# A nanobody against hydroxyacylglutathione hydrolase

An arginine on a loop of hydroxyacylglutathione hydrolase marked this site, offering a positive charge and a long stem to pack against. Around it lay aromatic side chains, acidic loop residues and a helix of mixed charge. All structures and binding outcomes here were predictions, with no experiment behind them.

Target sequence: MRLTALPAFEDNYIWALVAADGRAVIVDPGQAEPVFAAAEREGFTPSAVLLTHHHADHIGGVAALQQRWPDLELFGPADERSPADARQVGQGERLTLLGMGFEVLEVPGHTRSHIAFVTDEHLFSGDTLFSLGCGRMFEGTAPQMFDSLQRLASLPGETLVCCGHEYTLANASFALHVDPTNAALQRRQQEAQAMRQAARPTLPISLKSELATNPFLRTSSSEIRAAAAARASCALSSDVDVFAELRRWKDEFRA

Starting nanobody: QVQLVESGGGSVQAGGSLRLSCAASGQTSNILTVGWFRQAPGKEREGVAALFRAADYTYYADSVKGRFTVSLDNAKNTVYLQMNSLKPEDTALYYCAASQGSLDNVYELEERGYWGQGTQVTVSA

A model of the two together, with the target as the first chain:
Amino acid sequence: MRLTALPAFEDNYIWALVAADGRAVIVDPGQAEPVFAAAEREGFTPSAVLLTHHHADHIGGVAALQQRWPDLELFGPADERSPADARQVGQGERLTLLGMGFEVLEVPGHTRSHIAFVTDEHLFSGDTLFSLGCGRMFEGTAPQMFDSLQRLASLPGETLVCCGHEYTLANASFALHVDPTNAALQRRQQEAQAMRQAARPTLPISLKSELATNPFLRTSSSEIRAAAAARASCALSSDVDVFAELRRWKDEFRA
Amino acid sequence: QVQLVESGGGSVQAGGSLRLSCAASGQTSNILTVGWFRQAPGKEREGVAALFRAADYTYYADSVKGRFTVSLDNAKNTVYLQMNSLKPEDTALYYCAASQGSLDNVYELEERGYWGQGTQVTVSA
Repeated sequence: MRLTALPAFEDNYIWALVAADGRAVIVDPGQAEPVFAAAEREGFTPSAVLLTHHHADHIGGVAALQQRWPDLELFGPADERSPADARQVGQGERLTLLGMGFEVLEVPGHTRSHIAFVTDEHLFSGDTLFSLGCGRMFEGTAPQMFDSLQRLASLPGETLVCCGHEYTLANASFALHVDPTNAALQRRQQEAQAMRQAARPTLPISLKSELATNPFLRTSSSEIRAAAAARASCALSSDVDVFAELRRWKDEFRA
Repeated sequence: QVQLVESGGGSVQAGGSLRLSCAASGQTSNILTVGWFRQAPGKEREGVAALFRAADYTYYADSVKGRFTVSLDNAKNTVYLQMNSLKPEDTALYYCAASQGSLDNVYELEERGYWGQGTQVTVSA
């Protein structure tokens, strides 16, 4: 199996897992054209699509992919806004695609029905967990998003996070504002800067790296708790309250 | 590249209505975020309303909620701002902005968007 990140729109990634026989699993194809181009260039054939959530920049290419490859299998959340012919999958469901096992985790917060797909090596987190950040809560609450992120954070540290967007540098600006003396974060920002200057993806990234750097996964850190409490102008007694303050702060943050 | 041209500005009495238009041209396929900003003389530019199309979410500044409505005509690649119950404090230069990115808030749209040249709205007491 070979993993490839396919750029789409301004900052989306479509993920492709390509088996040795040339069949591929495609994650969150918001556009079909990047998949068409990669399939031709690399000689793979999509056989399945995994959808983390219903947002247009994650599902927008599905119809064109189905027209090009009529035998394509679709899997997505239990949500009426997802493609109607997708098989709805939920918490704890296991899929075998291309001889590889995928486990489904429900991770509401960004959307009410958001799911993630986990293999032995990869986490396809969509817009729930980014490098150095997390998704905005369009349909969820802070306790929901926090629980979802904690569920992802409990995966093995070597798991590679394959998220939906190239947000690492923008997220690093906020993260360094909150946690400026974190050396691992400083190094991650410098590495991501060099990658972007060379037009390279900053993803995938290990979960271990995110646990050391991502402020939304570090709400128990005394430095992050202090920064959040200062921002809120009051004591914050729980990790969920720290998380909620960080999310509100980032929503209003100007770099 | 995306080019944006605003129109529909003008003068109106307090309590009146105006409809602003923003025509997009160039590489307009896959625009995911559109919005309106305004800048009154001597003040900082502020986000007024935005459509986050990927998330099917609409943002309004508190000062305009219930009075302003943003919409998009996909066939014409035109963004509208319907402004009702106008007040003198709505007097400003109004800008349209758009992005092909799936942005999370108006500050990202302000930083990363393509911009129009603006259209003046003047509301008399």

Residues were numbered sequentially along each chain, without an antibody numbering scheme.

## CDR3 and the acidic loop

The first swap was Q100G, in CDR3, where the binder's Gln100 only grazed target Phe9 and Glu10. The predicted outcome, compared with the starting design, was a gain. Gly100 made a backbone-to-backbone hydrogen bond with target Glu10, although binder Glu110 lost its salt bridge to target Arg254. Removing the side chain probably let the two main chains meet. This mutant became the best design so far.

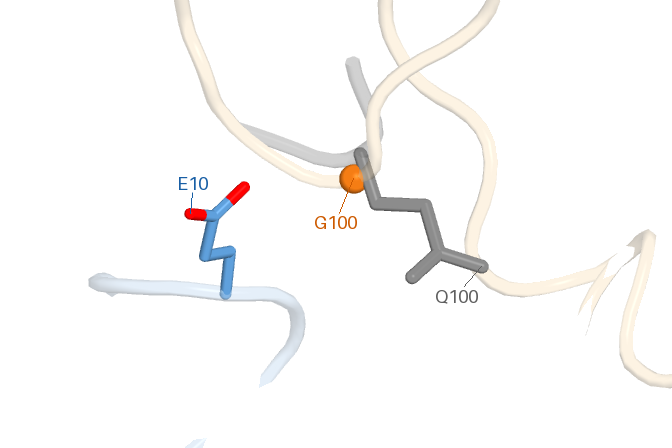
Q100G beside target Glu10, with the old side chain gray, the new one orange and target residues blue. Only one of the repeated predictions is pictured each time, with dashes for its possible hydrogen bonds; the discussion ignores those that don't recur across predictions.

S102G and D104F came next. Binder Ser102 had hydrogen-bonded to target Asp57 and, through backbone, Tyr167, while binder Asp104 lay against target Arg136 with a backbone hydrogen bond. With the best design so far as the baseline, the pair raised predicted affinity greatly. The pose shifted: Gly102 made a backbone hydrogen bond to target Asp11, binder Leu103 settled against target Tyr167, and Phe104 only brushed Arg136. Another glycine may have helped the loop fit, but neither swap was tested alone. Both were carried forward.

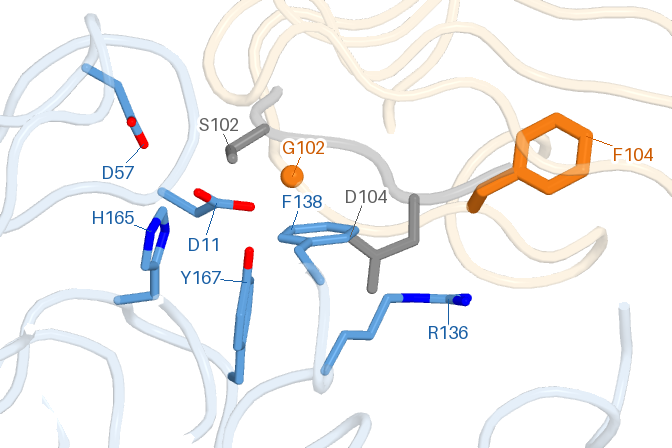
S102G and D104F among target Asp11, Asp57, Arg136, Phe138, His165 and Tyr167.

G100A and L103I altered the binder glycine bonded to target Glu10 and the leucine resting on target Tyr167. This mutant was modelled as a badly compromised binder. Ala100 kept the backbone bond, but Ile103 found no lasting contact, and the pose moved, costing CDR2 several contacts. Either the added methyl or isoleucine's branch near the backbone could have distorted CDR3.

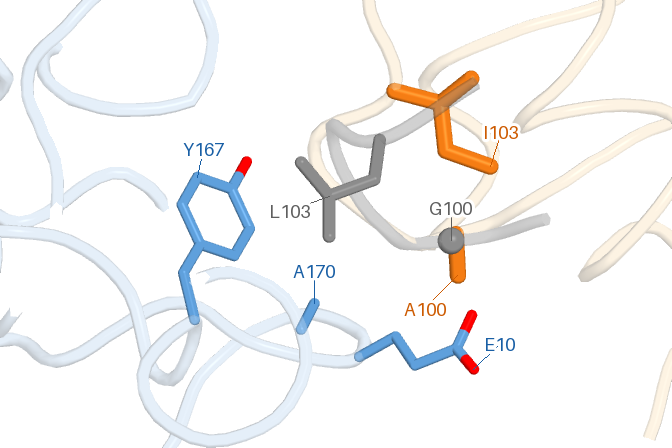
G100A and L103I with target Glu10, Tyr167 and Ala170.

N30T in CDR1 was paired with G100K. Binder Asn30 had leaned on target Phe9 and hydrogen-bonded to Gln31, and Gly100 still held target Glu10. Judged against the best design so far, the swaps sharply diminished predicted binding. No reliable pose emerged, so new contacts could not be read. Lysine might seem suited to an acidic loop, but there may have been no room for it.

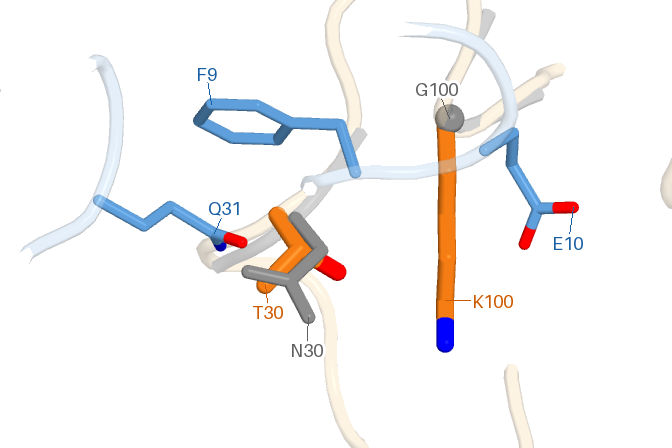
N30T and G100K, laid onto the earlier design's pose, near target Phe9, Glu10 and Gln31.

## CDR2 and the Arg136 region

A54N replaced a CDR2 alanine that nestled against target Ala56 and Asp57, bonding backbone to backbone with Ala56. The computed call was that binding went down. Asn54 still touched Asp57 but made its backbone bond to target His55 instead. In the shifted pose, binder Ala55 left target His55 and binder Leu103 left target Tyr167. The larger, polar side chain probably did not fit this close approach.

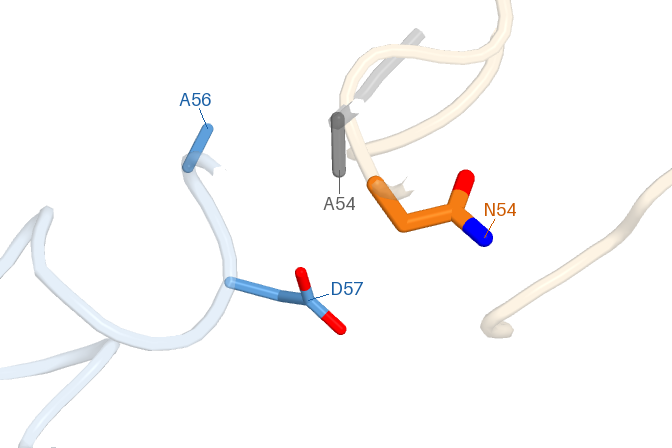
A54N beside target Ala56 and Asp57.

F52W was combined with F104D, which restored the original aspartate. Binder Phe52 had rested on target Arg136 and Phe138, while Phe104 hardly reached Arg136. The predicted outcome, relative to the best design so far, was a gain. Trp52 covered the same partners with a broader ring. Asp104 regained its backbone bond to Arg136 and formed salt bridges with target Arg247 and Lys250, despite the like charge of nearby Asp251. Binder Leu103 stopped packing on target Tyr167, while framework Arg45 gained a backbone bond to target Arg254.

Ring area and charge pairing could each have helped. The result also hinted that Phe104 had not been essential to the earlier gain. Both swaps were kept.

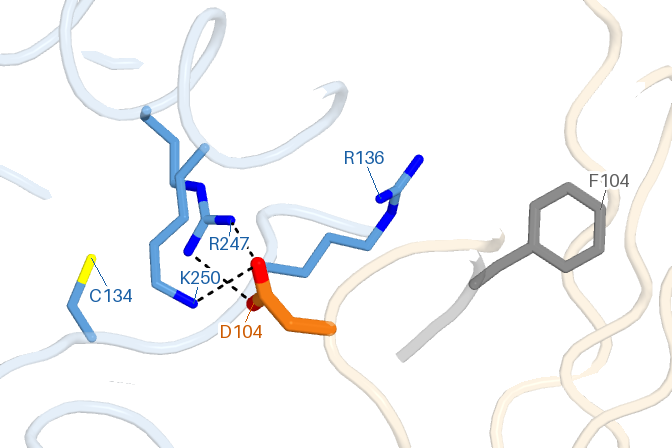
F104D with target Cys134, Arg136, Arg247 and Lys250, the old binder laid onto the new pose.

## The flanks at Arg254 and Phe9

Y107H and R112H changed two CDR3 residues: Tyr107, which lay against target Arg254, and Arg112, which formed a salt bridge with target Asp11. From the baseline of the best design so far, they lowered predicted affinity steeply. His107 stayed on Arg254 and added a hydrogen bond, but His112 had no stable partner, and binder Arg45 lost its bond. Histidine, short and mostly neutral, was probably a poor substitute for arginine opposite an aspartate.

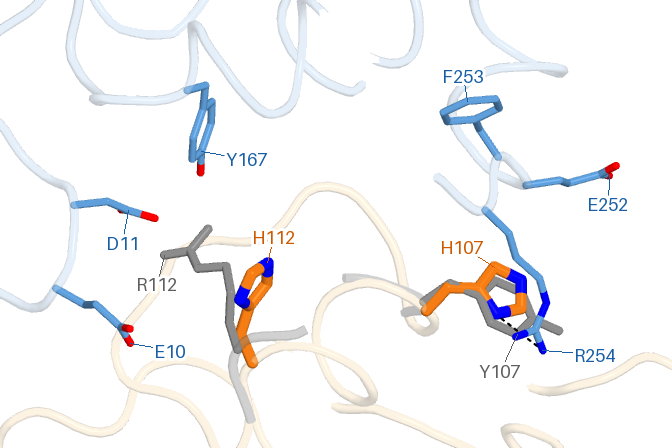
Y107H and R112H with target Glu10, Asp11, Tyr167, Glu252, Phe253 and Arg254.

N30T returned alongside Y59W. Binder Asn30 had hydrogen-bonded to target Gln31, and CDR2's Tyr59 only skimmed target Arg136. In the model, this mutant behaved about like the best design so far, and it was not adopted. Thr30 lost the bond and lightly touched target Phe9, while Trp59 remained marginal. Both positions seemed peripheral, which pointed to Lys100 as the likelier cause of the earlier loss with N30T.

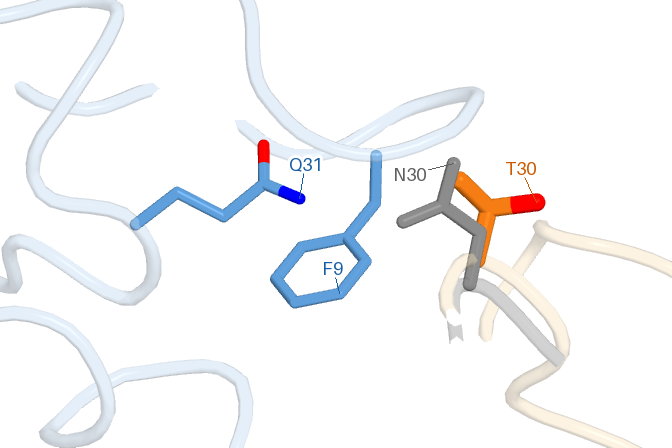
N30T near target Phe9 and Gln31.

L32Y and E108D followed. Leu32 of CDR1 had sat against target Phe9 and Asp57, and Glu108 of CDR3 had only glancing contact with target Lys250. Together the swaps conferred much weaker predicted binding than the best design so far. Tyr32 kept both partners, while Asp108 had no consistent contact. Binder Gly102 gained a backbone bond to target Tyr167, but binder Asn30, Ala54 and Gly100 lost contacts with target Gln31, Ala56 and Glu10, respectively.

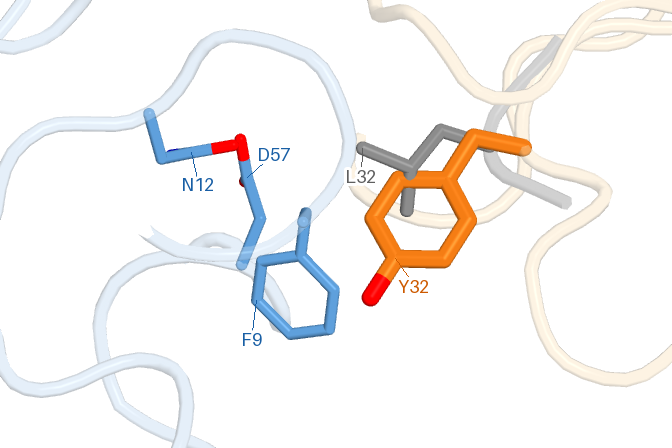
L32Y, from the double mutant, with target Phe9, Asn12 and Asp57.

L32Y was then made alone, again replacing the leucine on target Phe9 and Asp57. The computed call was binding down, though less steeply. The same contacts came and went, suggesting that the bulkier ring displaced neighboring loops. E108D apparently deepened the double mutant's loss, though its faint contact did not explain why.

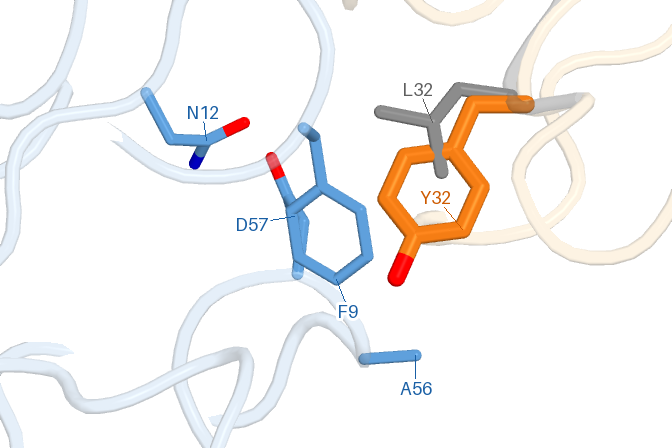
L32Y alone, with target Phe9, Asn12, Ala56 and Asp57.

## The aromatic patch and the end of the target chain

W52Y and L103M replaced the binder tryptophan on target Arg136 and Phe138 and the leucine that made a backbone bond to target Tyr167. The predicted outcome against the best design so far was a loss. Tyr52 kept Phe138 and hydrogen-bonded to target Asp57 but left Arg136, which binder Tyr57 now engaged. Met103 made only light contacts. The smaller ring or the more flexible methionine may have loosened the fit.

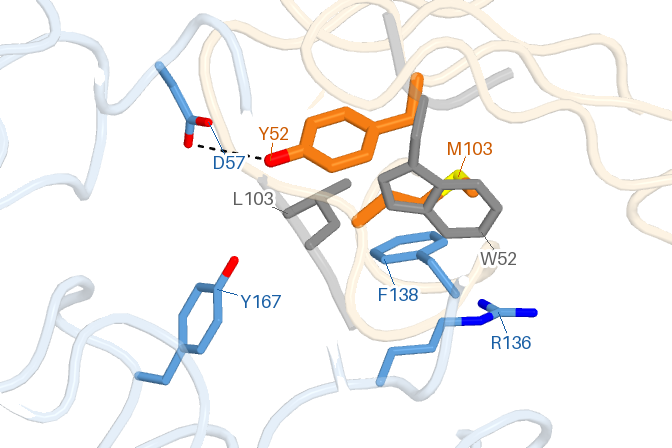
W52Y and L103M with target Asp57, Arg136, Phe138 and Tyr167.

Y107H was tried by itself, removing the binder tyrosine from target Arg254. Taking the best design so far as the baseline, it lowered predicted affinity. His107 again touched and hydrogen-bonded to Arg254, but binder Arg45 and Ala54 lost their backbone bonds to the target. Tyrosine's larger ring probably supported the arginine better. This loss was milder than the double histidine mutant's, suggesting that R112H had carried its own cost.

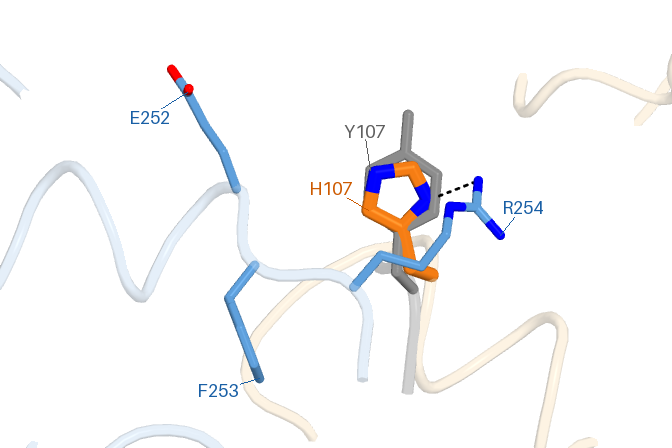
Y107H beside target Glu252, Phe253 and Arg254.

S99Y and Y107N altered binder Ser99, which hydrogen-bonded to target Glu10, and the same tyrosine on Arg254. The mutant was modelled as a weaker binder than the best design so far. Tyr99 lay against Glu10, which now bonded to binder Tyr114. Asn107 hydrogen-bonded to target Arg254 and the Glu252 backbone, but binder Arg45, Trp52 and Leu103 lost contacts. As with histidine, added polar bonds seemed not to replace the ring, though Tyr99 may have shared the blame.

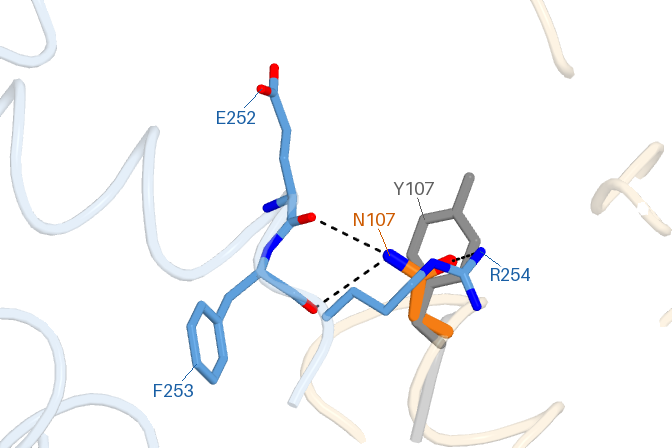
Y107N beside target Glu252, Phe253 and Arg254.

N105T replaced a CDR3 asparagine that touched target Asp251 and hydrogen-bonded to the backbone of Lys250 and Phe253. Judged against the best design so far, it left predicted binding essentially unchanged and was not kept. Thr105 retained only the Asp251 contact, so those hydrogen bonds apparently added little, perhaps because water could replace them.

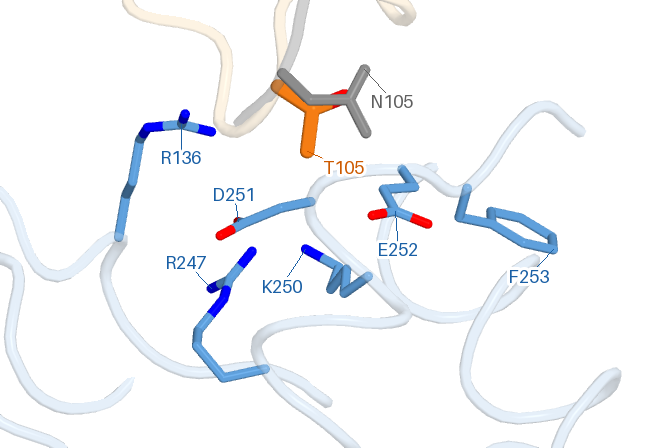
N105T with target Arg136, Arg247, Lys250, Asp251, Glu252 and Phe253.

## What the target favored

The overall best design came from the F52W and F104D mutant, and differed from the start by F52W, Q100G and S102G. It had a confidently modelled interface and far better predicted binding than the start.

Final nanobody: QVQLVESGGGSVQAGGSLRLSCAASGQTSNILTVGWFRQAPGKEREGVAALWRAADYTYYADSVKGRFTVSLDNAKNTVYLQMNSLKPEDTALYYCAASGGGLDNVYELEERGYWGQGTQVTVSA

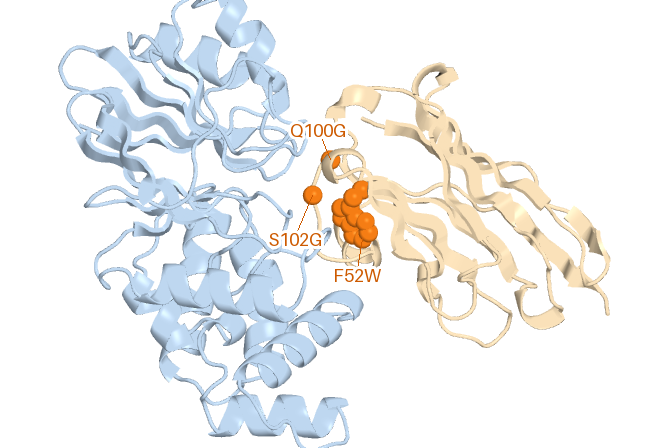
The final complex, target pale blue and binder pale orange, with side chains that differ from the start as orange spheres.

The predictions favored small binder residues where the chains came close: Gly100 at target Glu10, Ala54 at target Ala56 and, less certainly, Gly102. They favored broad rings against the target's arginines, with Trp52 on Arg136 and Phe138, and Tyr107 on Arg254. Binder Asp104 facing target Arg247 and Lys250, and binder Arg112 facing target Asp11, supplied complementary charge. Leucine suited binder position 32 beside target Phe9, and probably 103 beside target Tyr167, while positions 30, 59 and 105 tolerated the swaps tried. The predictions argued against adding bulk at binder positions 32, 54 and probably 100, removing the charge at 112, or trading aromatic packing for extra hydrogen bonds.